The target is a hydrogenase maturation protease from an Acidobacteriota bacterium, or possibly one domain of it. Its site is a largely nonpolar helical surface bordered by loops and acidic side chains, which a 65-residue minibinder meets mainly through its second and third helices. All structures and binding outcomes described here are computed predictions, not measurements.

Target sequence: MIEKPIVVAALGSPMASDDAVGLHLLKKMDTFSGNIEKKFWADVDGLTLAQELMDLEHRAVFLIDCADMGIPPGETRTFNQNALKLSSSSVSTHGFGVQEALQLVSALGCSIDARIYGVQPFDCSPSTRMTSEMEARFPAILLACRKSIEAFILEKTCA

Starting binder, the first lead: MSFREFVRAFYGKVRDPDKKEFVLRLMRALEKRYPDASDEELMEKFLEVVELYEEFMEERRRAAQ

The predicted pose of the binder on its target:
Amino acid sequence: MIEKPIVVAALGSPMASDDAVGLHLLKKMDTFSGNIEKKFWADVDGLTLAQELMDLEHRAVFLIDCADMGIPPGETRTFNQNALKLSSSSVSTHGFGVQEALQLVSALGCSIDARIYGVQPFDCSPSTRMTSEMEARFPAILLACRKSIEAFILEKTCA
Amino acid sequence: MSFREFVRAFYGKVRDPDKKEFVLRLMRALEKRYPDASDEELMEKFLEVVELYEEFMEERRRAAQ
């Protein structure tokens, strides 16, 4: 039986300034060291996100999300799904965010293996453009995010 | 009582439009996830998840103040 690819998914709104950063990051990543499926979940609400995640049951999933984590703007943190309580102040306008979606997925008896790469925004006011501050940080974040994804791929393929 | 009859009764008592939408989408998600579950099993899971949703929305209201 052929193993399904690792999923790398980006969340965000292209209409909410820095909230689009994950979408932009993943769009700039052309190749990976393993068998990868890319997904772009623009403007999805938390229940839609939970449904998409349930369709990925038993998959390894790397999520790129823009969230208020209480850290300096432009900084990033990586979470496993058990540490999601650290992102209680989502900037999402769609009800509830990735933390709550993963909790729903678990409550519905669905097992996935998720890692979250969080990016702290400068501003998520309505705009089709990221802040100039996020644009300035983007190349460094891209490198760091790519390294985090490659580490995840290695972990899930070296059993 | 069938699971759909239960959800319809629950829906009729909900005033919050966002919660109304959540309830209908949850019903469909549970039927898709558990096509062979009994009505009683579906109703139990439904209530469990609605309670979790209420906790999420309560936390968000506090954070917004």

## Mutant 1: F22K and A29M

Together, F22K and A29M are predicted to be neutral. Both lie in binder helix 2. Lys22 keeps the contact that Phe22 makes with target Leu47, presumably through its aliphatic stem, while Met29 rests against target Gln51, which alanine only grazes. Neither mutation is kept.

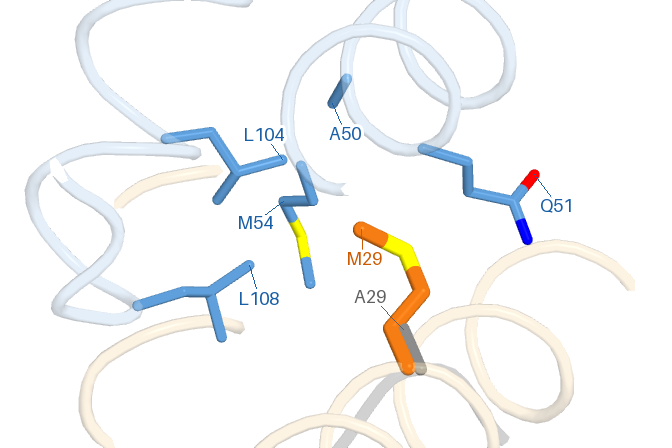
A29M beside target Gln51 and Met54, with the old side chain in gray, the new one in orange and target residues in blue. Each close-up shows one of several predicted models, with close polar atoms joined by dashes; a bond that most other predictions lack is treated as absent in the text.

## Mutant 2: F56R

F56R is predicted to be deleterious. In the current lead, Phe56 on helix 3 lies against target Phe96, Glu100, Gln103 and Leu104. The mutant cannot be placed reliably on the target. Arginine could in principle pair with the glutamate, but a flexible, charged chain probably replaces the nonpolar ring poorly.

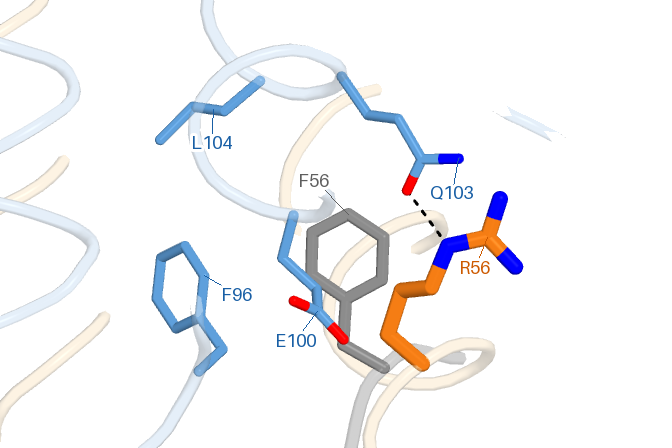
F56R with target Phe96, Glu100, Gln103 and Leu104.

## Mutant 3: Y34R and L52A

Combining Y34R with L52A is predicted to be deleterious. Binder Tyr34, in a loop, hydrogen-bonds to the backbone of target Leu108, and Leu52 on helix 3 touches target Leu104. No dependable binding mode emerges for the mutant. Disturbing the hydrogen bond or shrinking the hydrophobic side chain could each be responsible.

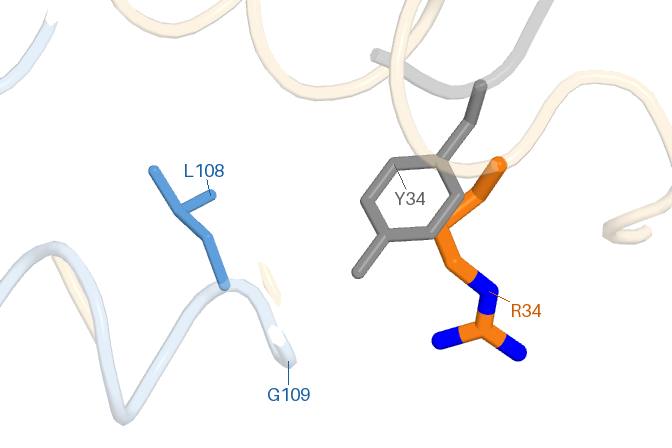
Y34R near target Leu108 and Gly109.

## Mutant 4: F56Y

The prediction for F56Y is deleterious. Tyrosine adds only a hydroxyl to the binder ring that meets target Phe96 and Leu104, yet the modelled complex becomes uncertain. Taken with F56R, this suggests that the spot accommodates extra length or polarity poorly.

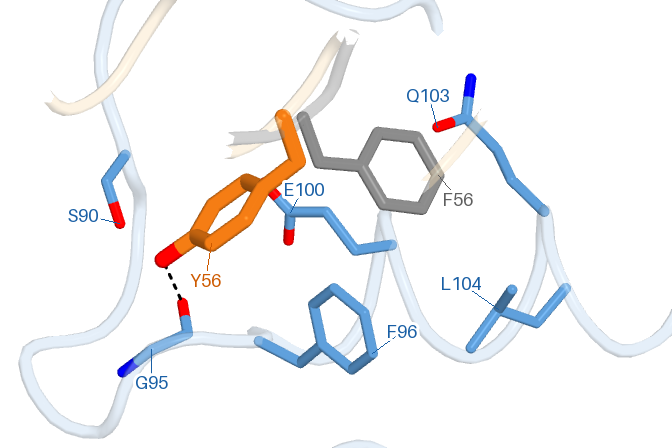
F56Y among target Phe96, Glu100, Gln103 and Leu104.

## Mutant 5: R60T

R60T is predicted to be deleterious. From helix 3, Arg60 lies along target Gly95 and Phe96, hydrogen-bonds to the Gly95 backbone and forms a salt bridge with target Glu100. Threonine is short and uncharged, so it is unlikely to reproduce these interactions, and the mutant's position on the target is unresolved.

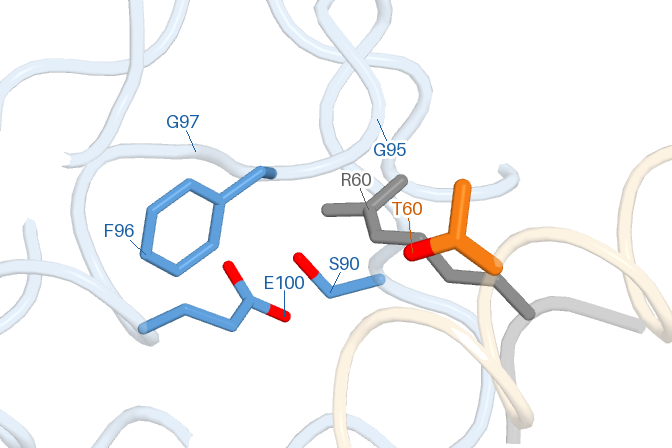
R60T with target Gly95, Phe96 and Glu100.

## Mutant 6: Y34W and K45M

Y34W and K45M are jointly predicted to be deleterious. In the current lead, loop residue Tyr34 and helix 3 residue Lys45 hydrogen-bond to the backbone of target Leu108 and Ala107, respectively. Tryptophan lacks the hydroxyl and methionine the amino group, so both bonds are at risk. The mutant yields no trustworthy complex, and the two effects cannot be separated.

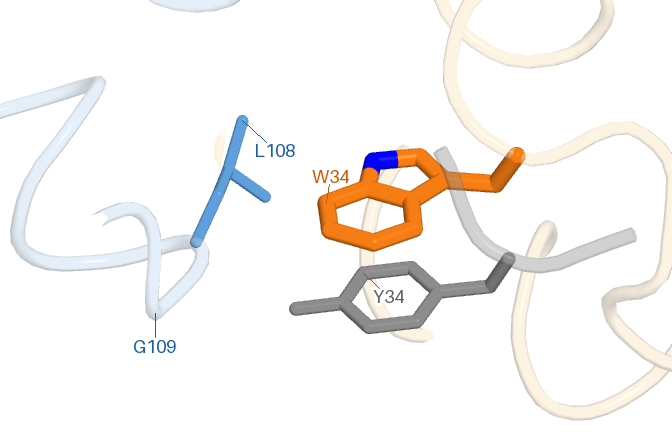
Y34W next to target Leu108 and Gly109.

## Mutant 7: F22W and Y53S

The pairing of F22W with Y53S is predicted to be deleterious. Binder Phe22 contacts target Leu47, while Tyr53 on helix 3 leans against target Phe96. How the mutant would sit is unclear. The larger ring at 22 may crowd its surroundings, or serine at 53 may leave the target's phenylalanine without a partner.

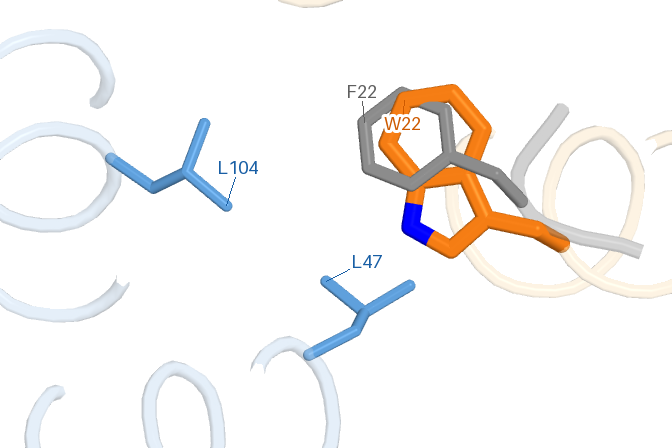
F22W, overlaid on the earlier design's pose, with target Leu47 and Leu104.

## Mutant 8: R60I

R60I is predicted to be deleterious. Isoleucine offers nonpolar surface, but its side chain can neither hydrogen-bond to target Gly95 nor pair with target Glu100. No reliable arrangement is found, which suggests that hydrophobicity alone cannot stand in for this arginine.

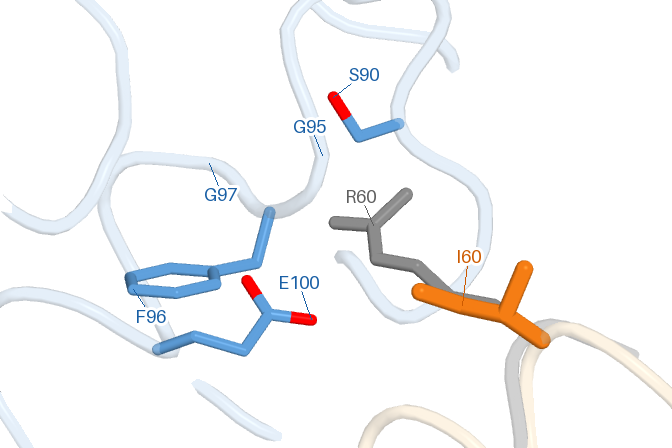
R60I, superposed on the earlier design's pose, near target Gly95, Phe96 and Glu100.

## Mutant 9: R60E

Charge reversal by R60E is predicted to be deleterious. It replaces the binder's salt-bridge partner for target Glu100 with a like charge, and the complex is again poorly defined. Since polar, nonpolar and acidic replacements all fare badly, the position probably depends on arginine's combination of reach, positive charge and hydrogen-bond donors.

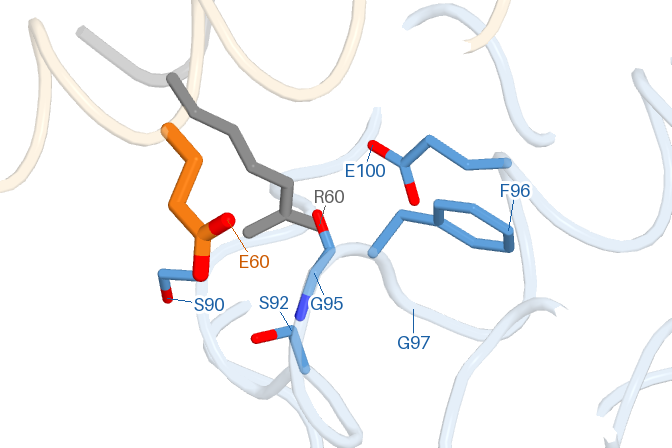
R60E with target Gly95, Phe96, Gly97 and Glu100.

## Mutant 10: R25W

R25W is predicted to be beneficial. On helix 2, Arg25 forms a salt bridge with target Asp45, hydrogen-bonds to Thr48 and touches Leu47. Tryptophan gives up the polar interactions and spreads across target Leu47, Ala50, Met54, Leu104 and Leu108. Burying this hydrophobic patch probably outweighs the lost salt bridge.

Elsewhere, binder Glu21 gains contact with target Leu47 and binder Arg33 with target Leu108, while binder Phe56 parts from target Phe96. This mutant becomes the current lead.

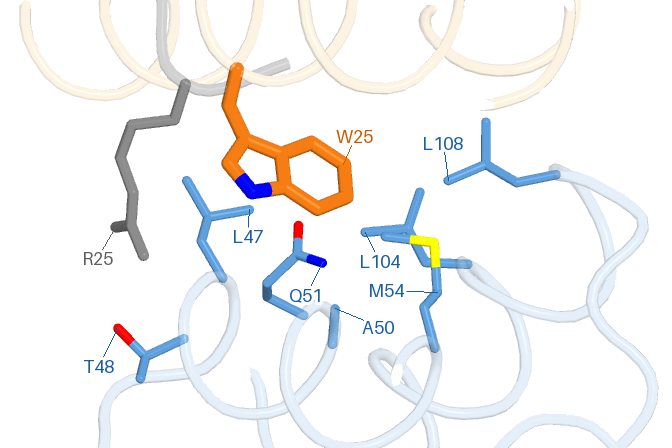
R25W against target Leu47, Ala50, Met54, Leu104 and Leu108.

## Mutant 11: V49L

On the new lead, V49L is predicted to be beneficial. Val49 on helix 3 now only brushes target Leu104, Ala107 and Leu108. Leucine, longer by one carbon, settles against Ala107 and Leu108 and plausibly fills a gap. Binder Phe56 also regains target Phe96, although binder Arg33 loses its nonpolar contact with target Leu108. The mutation is carried forward.

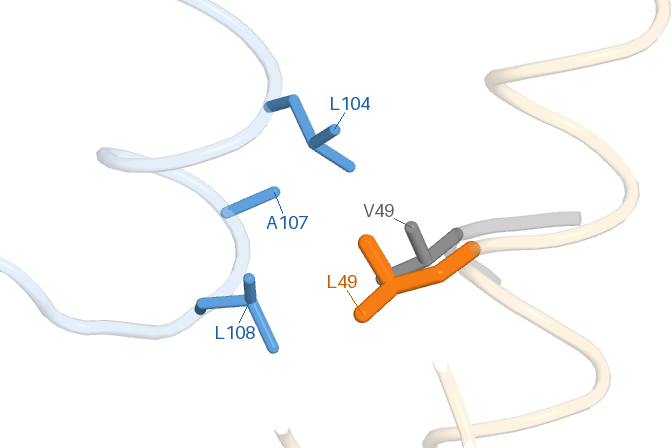
V49L with target Leu104, Ala107 and Leu108.

## Mutant 12: L49K

L49K is predicted to be strongly deleterious. Lysine trades the leucine's nonpolar contacts with target Ala107 and Leu108 for a hydrogen bond to the Ala107 backbone. Binder Lys45 loses its own bond to that backbone, and binder Tyr53 and Arg60 come away from target Phe96.

New polar links, from binder Trp25 to the target Leu47 backbone and from binder Lys32 to target Asp55, do not compensate. Position 49 appears to need hydrophobic bulk, and leucine stays.

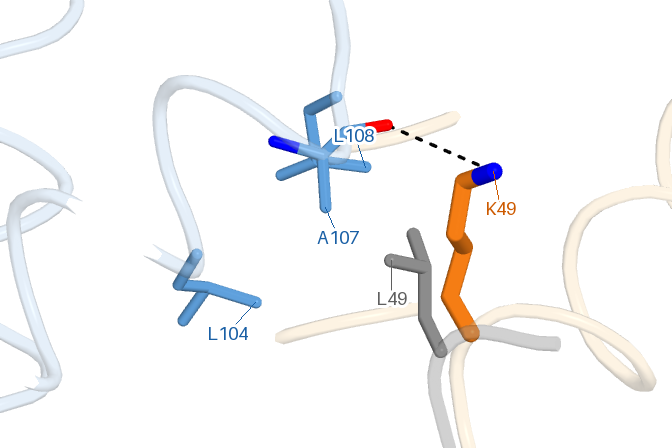
L49K beside target Leu104, Ala107 and Leu108.

## Mutant 13: R15D and M43E

R15D and M43E in combination are predicted to be beneficial. Neither binder position, 15 in a loop or 43 in helix 3, touches the target consistently before or after mutation, so the contacts do not explain the gain. The added negative charge might act indirectly, and neither mutation can be credited alone. Both enter the current lead.

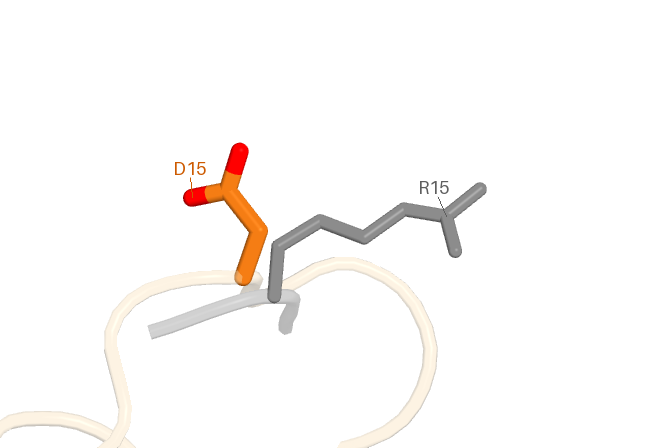
R15D, with no target residue close enough to be drawn.

## Mutant 14: L26I and L52T

The double mutant L26I and L52T is predicted to be deleterious. On helix 2, Leu26 skims target Leu108, and isoleucine skims both Leu104 and Leu108. On helix 3, threonine loses the light contacts of Leu52 with target Gln103, Leu104 and Ala107.

Binder Trp25 gains target Gln51, but binder Arg33 leaves target Met54 and binder Lys45 loses its hydrogen bond to target Ala107. Both new residues are β-branched and favor helices less than leucine does, which may contribute. Neither is adopted.

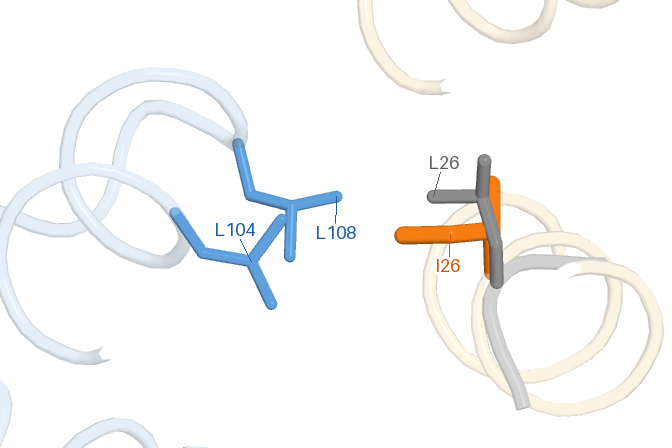
L26I near target Leu104 and Leu108.

## Mutant 15: W25R and F56L

W25R together with F56L is predicted to be strongly deleterious. Arg25 restores the salt bridge to target Asp45 and hydrogen-bonds to target Thr48 and Gln51, but of the tryptophan's hydrophobic partners it keeps only Leu47. Binder Leu56 retains target Glu100 and Gln103 but loses Phe96.

Binder Glu21 and Ala29 also lose touch with target Leu47 and Leu108, respectively. Mutant 10 suggests that removing tryptophan accounts for part of the drop, while the share due to F56L is unknown. The current lead stands.

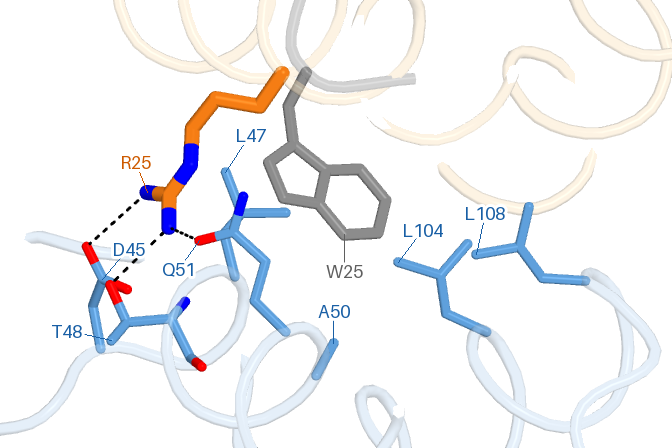
W25R with target Asp45, Leu47, Thr48 and Gln51.

## Mutant 16: M27A

M27A is predicted to be neutral. Although it lies in binder helix 2, position 27 makes no persistent contact with the target as either methionine or alanine, which probably explains the tolerance. Methionine is retained.

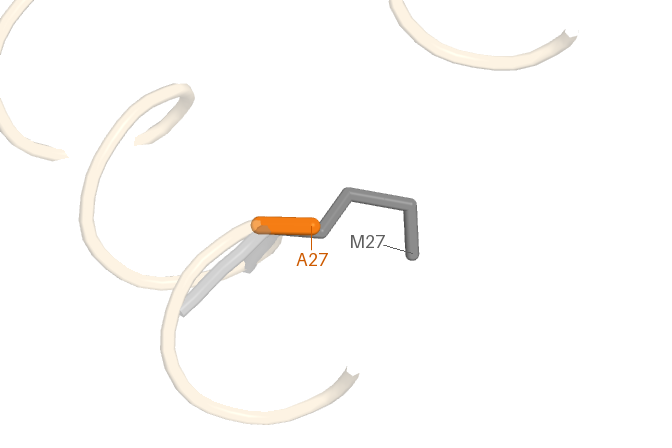
M27A, with no target residue near enough to appear.

## Mutant 17: E21V and Y34W

The net effect of E21V and Y34W is predicted to be neutral. On helix 2, Glu21 touches target Leu47 and His94 and hydrogen-bonds to the histidine, but sits near the like charge of target Asp45. Valine removes both that repulsion and the bond, and only grazes Leu47. Binder Trp34 exchanges the tyrosine's backbone hydrogen bond for nonpolar contact with target Leu108.

Binder Ala29, Arg33 and Met57 lose contact with target Leu108, Met54 and Gly95, respectively. Gains and losses may cancel, and neither mutation is kept. Y34W is tolerated here, so the result for mutant 6 may reflect K45M or the earlier background.

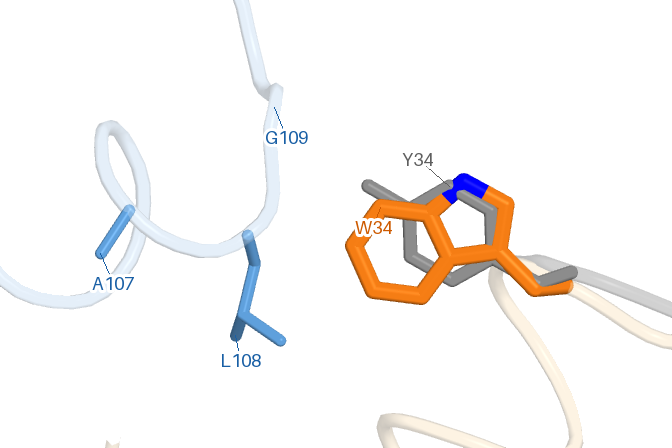
Y34W with target Ala107, Leu108 and Gly109.

## Mutant 18: A29V

A29V is predicted to be neutral. Valine keeps the alanine's contact with target Leu108 and adds Met54, while binder Leu52 closes on target Leu104. The extra contact brings no clear predicted advantage, and alanine remains.

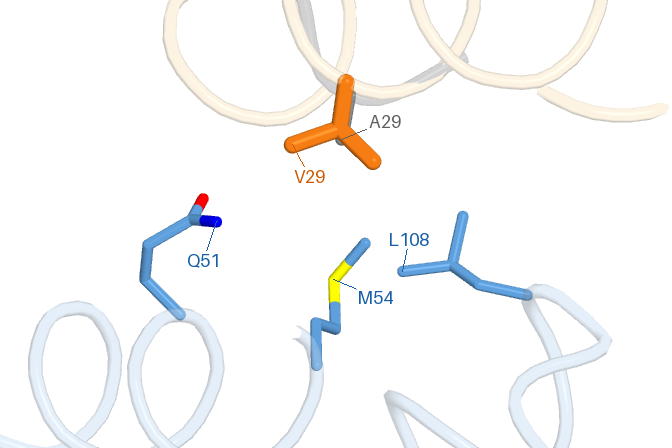
A29V with target Gln51, Met54 and Leu108.

## The final design and what the target favors

The best design is mutant 13, which carries R15D, R25W, M43E and V49L. It is predicted to bind far better than the starting design, and its interface is modelled with confidence.

Final binder: MSFREFVRAFYGKVDDPDKKEFVLWLMRALEKRYPDASDEELEEKFLELVELYEEFMEERRRAAQ

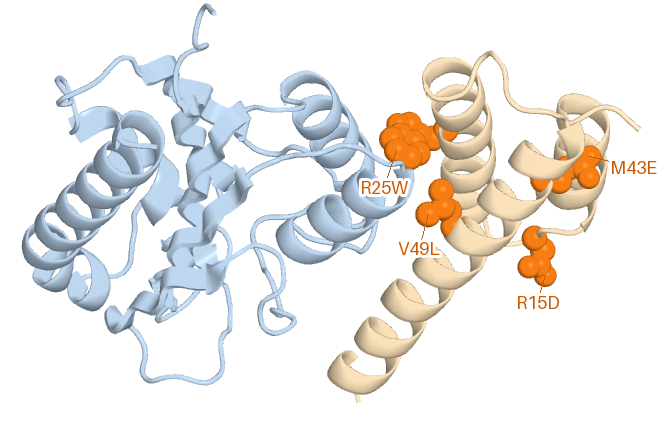
The whole final complex, with the target in pale blue, the binder in pale orange and side chains that differ from the start as orange spheres.

The predictions favor hydrophobic coverage of target Leu47, Ala50, Leu104, Ala107 and Leu108. Binder position 25 does best with the broad ring of tryptophan and position 49 with leucine, supported by Phe22 and Leu30. Around target Phe96, the favored arrangement has binder Tyr53 and Met57, phenylalanine at 56, and arginine at 60 reaching the target's Gly95 backbone and Glu100.

At the rim, binder Arg33 pairs with target Glu57 and joins Tyr34 and Lys45 in hydrogen-bonding to the target backbone from Ala107 to Gly109, though none of these binder residues is tested alone. Binder positions 27 and 29 appear permissive, and the acidic pair at 15 and 43 is favored for reasons that remain unclear.

The predictions argue against arginine at 25, lysine at 49, arginine or tyrosine at 56, and threonine, isoleucine or glutamate at 60. Above all, they disfavor trading coverage of the hydrophobic patch for added polar bonds.